Side-chain replacements in a nanobody directed at a MarR-type helix-turn-helix protein

An arginine, with its long stalk and positively charged tip, marked one side of the site on the target, an HTH MarR-type domain-containing protein. The binder was a nanobody of 112 residues, and both chains were numbered sequentially, not by an antibody scheme. All structures and effects described here were computed, with predicted complexes assessed at their interface, and none was measured.

Target sequence: MTTQDSTPPAVNENPRRTPPQDDPTPALERFLTYRLHVLNKITDRETNRAYLSDCGIPLGEARCLAAIGRYAPLSVNDLARAANLNKGQASRSAQALVDRGLVEKALSASDGRGVVLTPTQAGMAHYQRIIALIARRNEEIFGCLDAAEQTALGGMLDRLIEHLQDREDRAGDDDS

Starting nanobody: EVQLVESGGGLVQAGGSLRLSCVASGIISSDAVLAWYRQPPGNERDWVATIKKGFTWYADSVKGRFTVSRDNAKNTLYLQMNSLEPEDTATYYCWDYDRAIWGQGTLVTVSS

This is the structural model for those sequences.
Amino acid sequence: MTTQDSTPPAVNENPRRTPPQDDPTPALERFLTYRLHVLNKITDRETNRAYLSDCGIPLGEARCLAAIGRYAPLSVNDLARAANLNKGQASRSAQALVDRGLVEKALSASDGRGVVLTPTQAGMAHYQRIIALIARRNEEIFGCLDAAEQTALGGMLDRLIEHLQDREDRAGDDDS
Amino acid sequence: EVQLVESGGGLVQAGGSLRLSCVASGIISSDAVLAWYRQPPGNERDWVATIKKGFTWYADSVKGRFTVSRDNAKNTLYLQMNSLEPEDTATYYCWDYDRAIWGQGTLVTVSS
């Protein structure tokens, strides 16, 4: 059902008014990339503090345990992809989690070199606390937005991620 | 939209057993991470058990007494609860991580 009479259809059917073409270059802080950087920086700092205080592990390890709890069994390469880390970082974080008794490692018989990661019983219990913390953090960060705004934001983020992953795949294939 | 419906709750004497079922209205991937949670009266929702691809994990408070399982053909998650204690009294919920949905809950009351 359209709600648009003197309103959004006429206004919405008109393209958004473009800025004047001679507008100065936007200030640095108005670029979306800059704003994403600021948001990430704030959220990572506060989230790392929360993980250390509430879960007893640093953010990087917590992200790895979250991925392992969600996607186990998985290789270190799969962990690196899921946690957005290089293989060395993922391997070190997995080993740290093993040392804490939260993750088990085993060699994959089919791979011969791969490591298969699964959470231990204590690791899965820790995962539950991490998910609860993530849920609380999500409300703290995005709770200023209503449900429709959060849905729209999620959709825009998904489209951006898909677009960038498609470019990355093509760049990797176009190696000569 | 997939819905989850728990059943099998009721009143049981301490030391008794119950089997809870959680039936999904649609197909759940064999790779899905499914879980049971419980909420004791006046308390927060607590994790009970998780299952994925035959791997199972249990909270310390239920380990050895409860068994989680699933039947993919029936889209059903089970929780076999043995050696029940009054502290197991709670509303039990199933959870599908992939869809981020809860069931309605089924009440288990364990009398001393």

At the start, the binder's Asp98 formed a salt bridge with that arginine, Arg70. In CDR2, Lys52, Phe55, Thr56, Trp57 and Tyr58 met target residues from Tyr71 to Pro73 and from Thr118 to Met124. Framework Trp47 lay against Met124, Ala125 and Gln128 of a target helix, and Tyr37 and Tyr97 hydrogen-bonded to Gln128. Each design was built on, and compared with, the best so far, called the reference.

Bearing W57S and Y58L in CDR2, the binder was predicted to bind far less strongly. Trp57 had covered the target's Pro119, Gln121 and Met124 and hydrogen-bonded to the Pro119 backbone, whereas Tyr58 had bonded to Gln121 through its main chain. The variant had no reliable pose. Serine could hardly fill the space of an indole, making it the likelier cause.

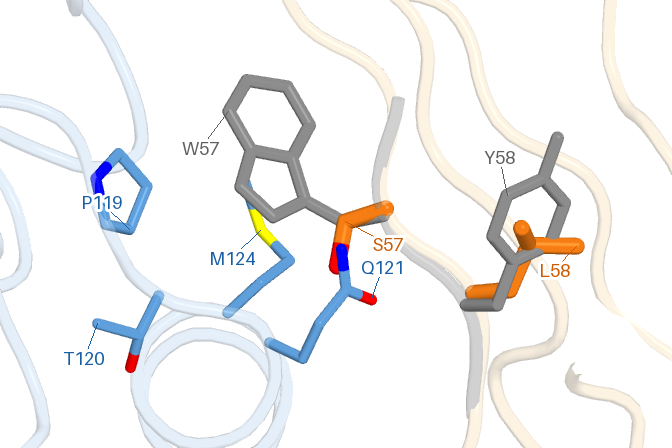
W57S and Y58L laid onto the reference pose near Pro119, Gln121 and Met124, with old side chains gray, new ones orange and target residues blue. Here and below, any dashes link polar atoms that lie close in one sampled model; the description keeps to bonds found in a majority of the models.

Were the binder to take on T50R and W57F, the expected result would be a large loss of binding. Thr50 of CDR2 had only grazed the target's Met124 and Gln128, and arginine may have been too bulky there. Phenylalanine lacked the ring NH that Trp57 could offer to Pro119. The complex was too uncertain to distinguish these explanations.

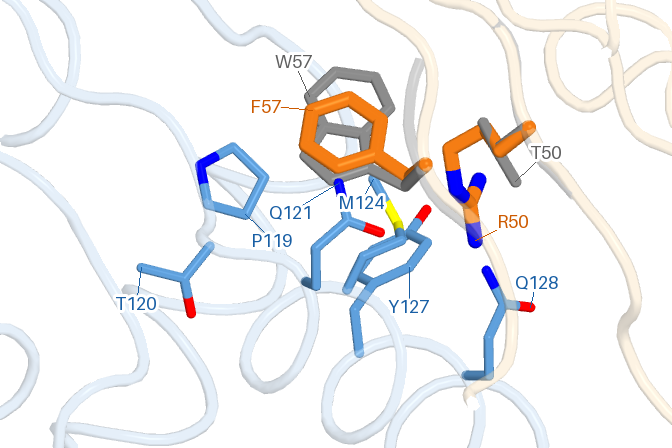
T50R and W57F superimposed on the reference pose, near Pro119, Met124 and Gln128.

According to the prediction, Y58H and Y97H made the binder no better or worse at holding the target. His58 kept the main-chain bond to Gln121. In CDR3, Tyr97 had rested on the target's Tyr127 and bonded to Gln128, while His97 rested on Arg70 and bonded to Tyr127, apparently an even exchange. The reference stood.

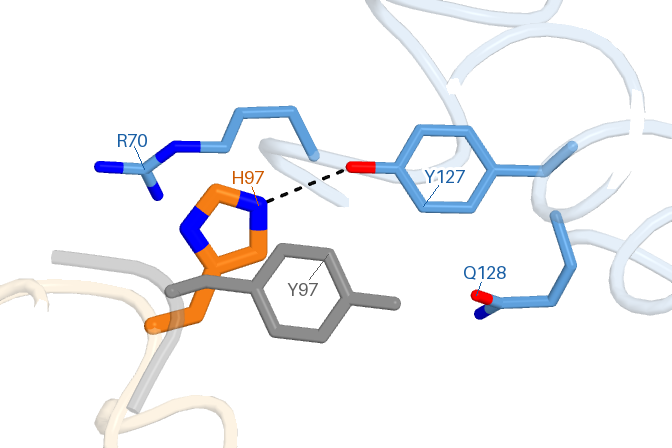
Y97H beside Arg70, Tyr127 and Gln128.

With T50D and K52L, the modelled binder bound much more weakly and could not be placed with confidence. Lys52 had lain against the target's Ala72 and hydrogen-bonded to the backbone of Tyr71 and Ala72. Leucine had no amine to give those carbonyls, and aspartate put a charge near the nonpolar Met124; either could have been costly.

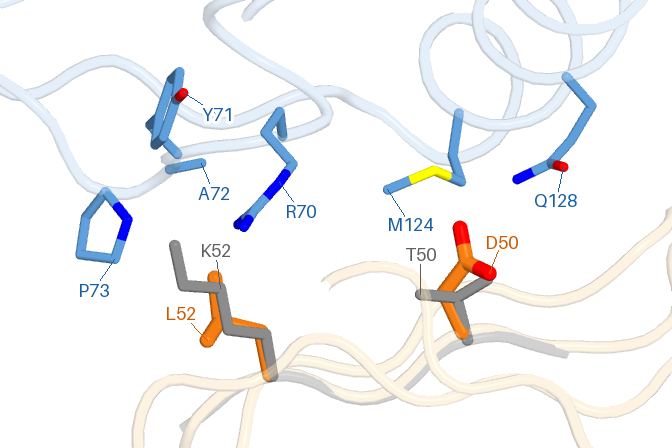
T50D and K52L laid onto the reference pose, near Tyr71, Ala72 and Met124.

Combining T50R with D98G led to a steep fall in predicted binding. Glycine removed the carboxylate that had paired with the target's Arg70, while arginine again introduced bulk and positive charge near Met124 and Gln128. No dependable pose emerged, and the two effects could not be separated.

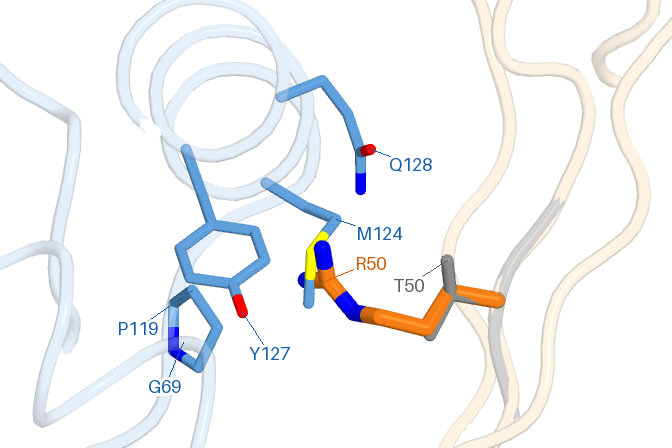
T50R superimposed on the reference pose, near Met124, Tyr127 and Gln128.

K52I and D98K, by the calculation, left the binder far worse at holding the target, with its position unresolved. Isoleucine could not reproduce the bonds from Lys52 to the target backbone, and lysine at 98 would have faced Arg70 with a like charge in place of a salt bridge.

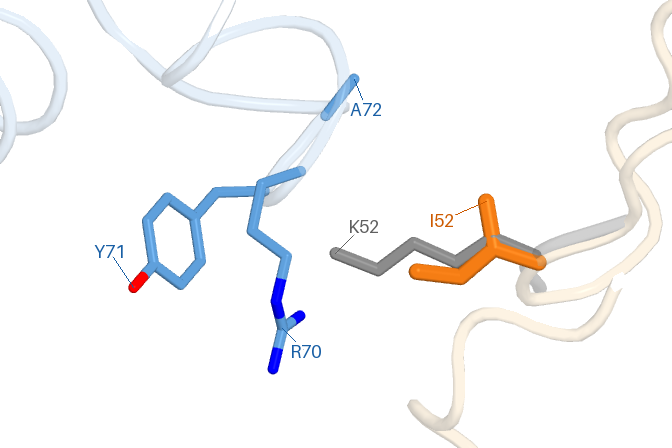
K52I laid onto the reference pose beside Arg70, Tyr71 and Ala72.

Bearing V33K and K52N, the binder was predicted to bind less strongly. Val33 of CDR1 had scarcely reached the target's Arg70, and a lysine there risked repulsion. Asparagine could donate hydrogen bonds, but was perhaps too short to reach the backbone as Lys52 had. Both ideas remained tentative, since the pose was uncertain.

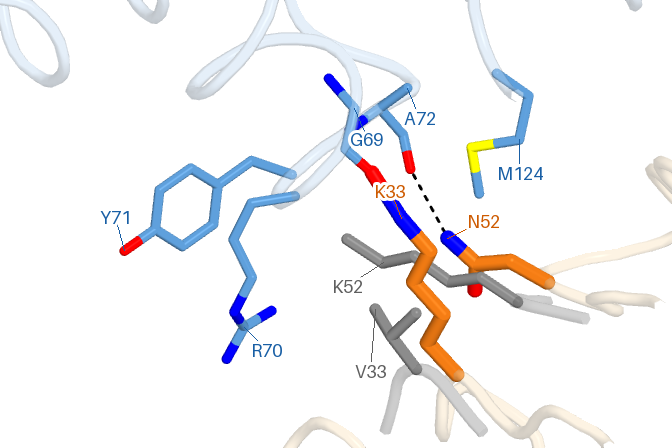
V33K and K52N near Arg70, Tyr71 and Ala72.

Were the binder to take on F55L and T56P, a large loss of binding would be expected. Phe55 had lain against the target's Pro73 and Thr118, and Thr56 had bonded to Gln121 through its main chain. Leucine gave up the flat ring, and proline, rigid and lacking an amide hydrogen, may have distorted CDR2. No convincing complex was found.

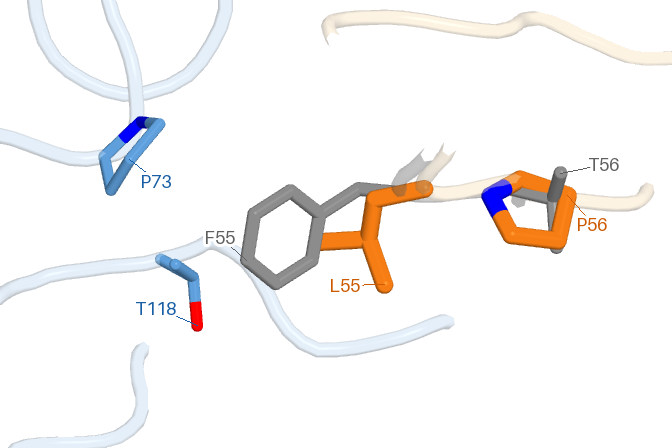
F55L and T56P superimposed on the reference pose beside Pro73 and Thr118.

According to the prediction, K52Y and Y97S made the binder much worse at holding the target, and its placement was unreliable. A rigid phenol was probably a poor substitute for the flexible lysine at the Tyr71 and Ala72 backbone, while serine offered little of the surface that Tyr97 had presented to Tyr127.

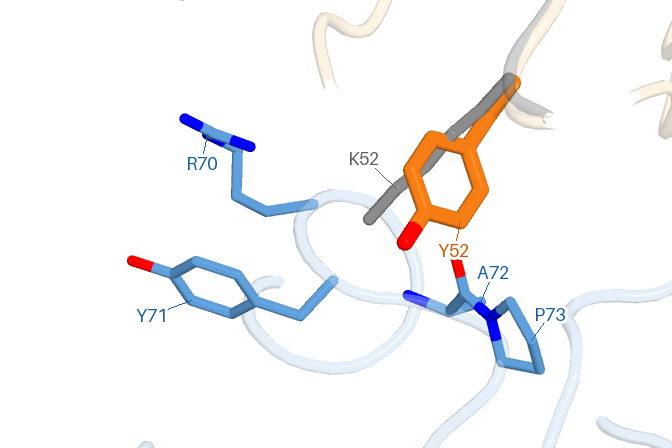
K52Y laid onto the reference pose among Arg70, Tyr71, Ala72 and Pro73.

With Y58W and Y97L, the modelled binder bound more strongly. Trp58 kept the main-chain bond to the target's Gln121 and added side-chain packing against it. Leu97 gave up the tyrosine's contacts with Tyr127 and Gln128 and settled against Arg70, whose stalk could accommodate a nonpolar neighbour. Either change might have supplied the gain, and the pair entered the reference.

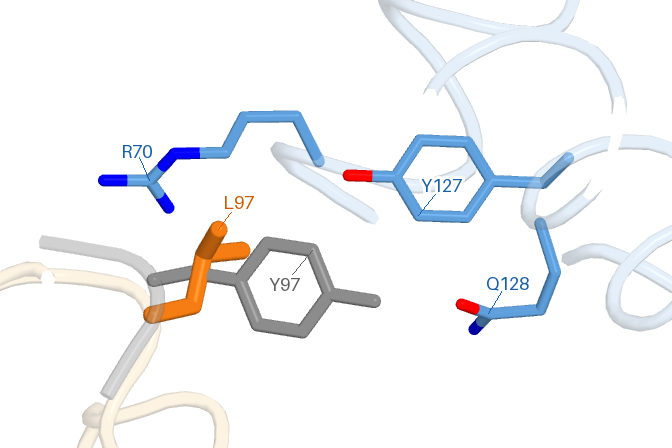
Y97L beside Arg70, Tyr127 and Gln128.

Introducing K52M and D98T brought a large drop in computed binding and left no trustworthy pose. In the reference, Lys52 bonded to the target's Ala72 backbone but sat near the like charge of Arg70. Methionine removed that repulsion, yet any relief was apparently outweighed by losing the hydrogen bond, the Asp98 salt bridge, or both.

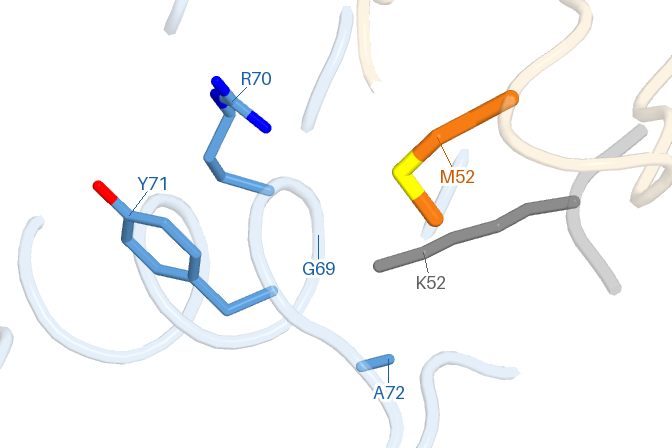
K52M near Arg70, Tyr71 and Ala72.

G54S and F55Y were predicted to make the binder better at holding the target. Position 54 in CDR2 made no persistent contact as glycine or as serine, and Tyr55 lay on the target's Pro73 and Thr118 as phenylalanine had. The contacts therefore did not explain the improvement. Both replacements were carried forward.

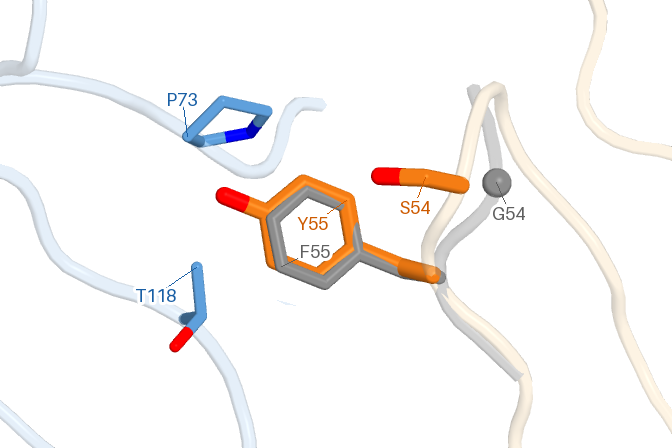
G54S and F55Y with Pro73 and Thr118.

Bearing W57Y and L97N, the binder was predicted to bind far less strongly. Tyr57 still covered the target's Pro119, Gln121 and Met124 and also touched Thr120, but the bond to the Pro119 backbone was gone. Asn97 traded packing on Arg70 for a hydrogen bond to Tyr127. New contacts, from Val33 to Arg70 and from Thr50 to Met124 and Gln128, did not compensate, suggesting that one or both lost interactions mattered more.

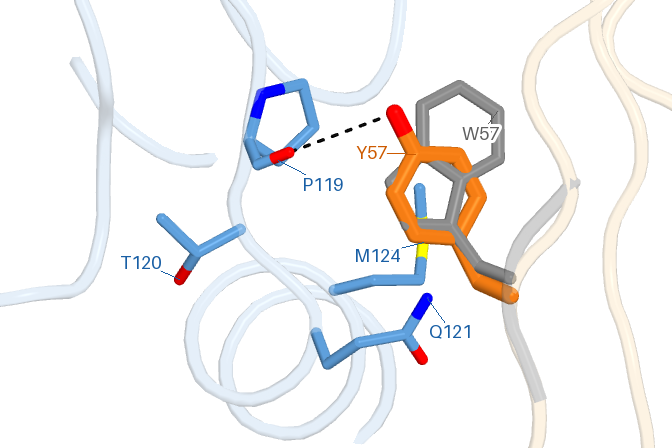
W57Y against Pro119, Thr120, Gln121 and Met124.

Were the binder to take on V33M and L97F, the expected result would be an improvement in binding. The longer Met33 packed against the target's Arg70, which valine had only brushed. Phe97 kept leucine's contact with the same arginine, now through an aromatic ring, a favourable partner for a cation. Together they plausibly enclosed Arg70 better, and this design became the reference.

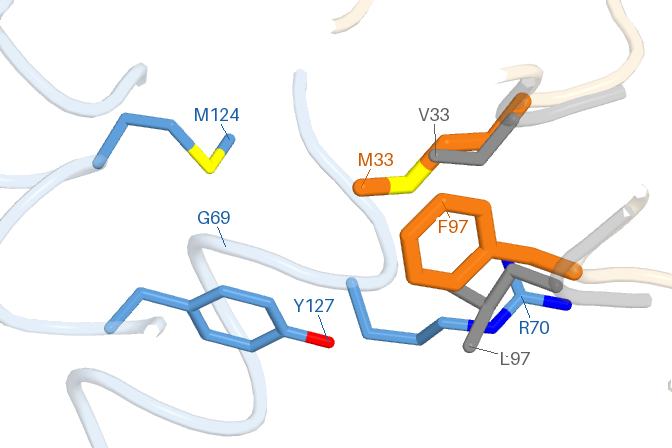
V33M and L97F near Arg70, Met124 and Tyr127.

According to the prediction, T56L and W58F left the binder's hold on the target about the same. Both positions retained their main-chain bonds to Gln121, although Phe58 lost the tryptophan's packing against it. The backbone thus seemed to matter more than the side chains here. The reference was kept.

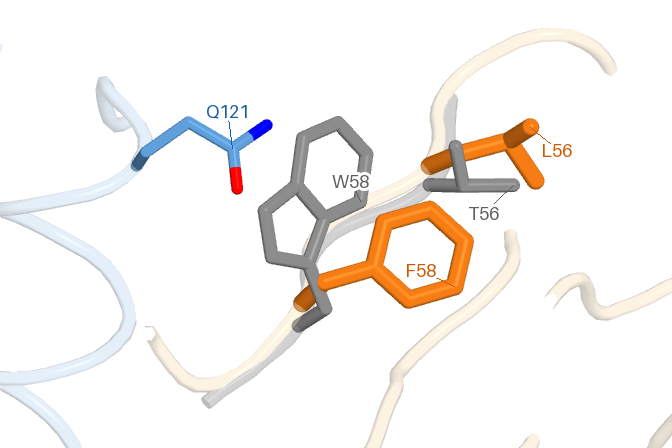
T56L and W58F beside Gln121.

With Y55N and W57N, the modelled binder bound much more weakly and had no well-defined pose. Two small amides replaced the rings that had covered the target's Pro73, Thr118, Pro119 and Met124, and probably left this largely nonpolar surface without a partner.

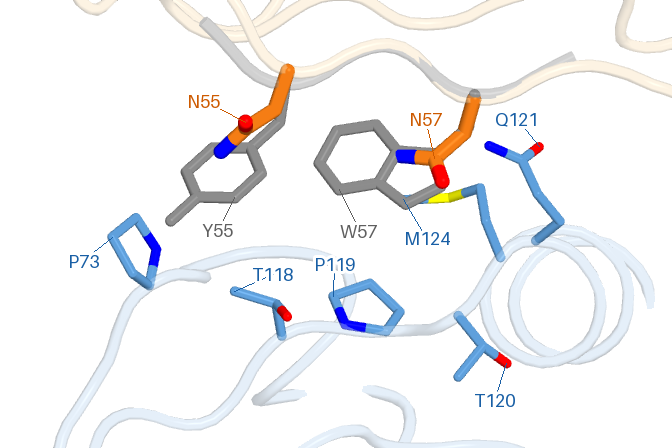
Y55N and W57N laid onto the reference pose near Pro73, Thr118, Pro119 and Met124.

The best design overall was the reference established by V33M and L97F. It differed from the start by V33M, G54S, F55Y, Y58W and Y97F, had a confidently modelled interface, and was predicted to bind far more strongly.

Final nanobody: EVQLVESGGGLVQAGGSLRLSCVASGIISSDAMLAWYRQPPGNERDWVATIKKSYTWWADSVKGRFTVSRDNAKNTLYLQMNSLEPEDTATYYCWDFDRAIWGQGTLVTVSS

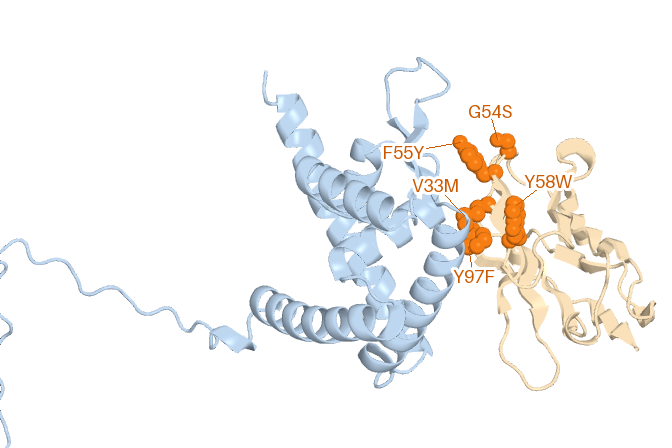
The whole final complex, with the target pale blue, the binder pale orange and side chains that differ from the start as orange spheres.

Because replacements came in pairs, the preferences at single positions remained inferences. Around the target's Arg70, the predictions favoured aspartate at binder position 98 and nonpolar packing from Met33 and Phe97. They favoured lysine at 52 for the neighbouring backbone, despite its charge, an aromatic ring at 55 for Pro73 and Thr118, and tryptophan at 57, which both covered the Pro119 to Met124 patch and bonded to its backbone. Positions 56 and 58 tolerated some variety while their main chains reached Gln121. Framework Tyr37 and Trp47, never varied, held the helix around Gln128.

The predictions disfavoured every design that replaced Lys52, Trp57 or Asp98, even with another aromatic residue at 57. They also weighed against designs with a charge at 50, lysine at 33, proline at 56, a non-aromatic residue at 55, or serine or asparagine at 97.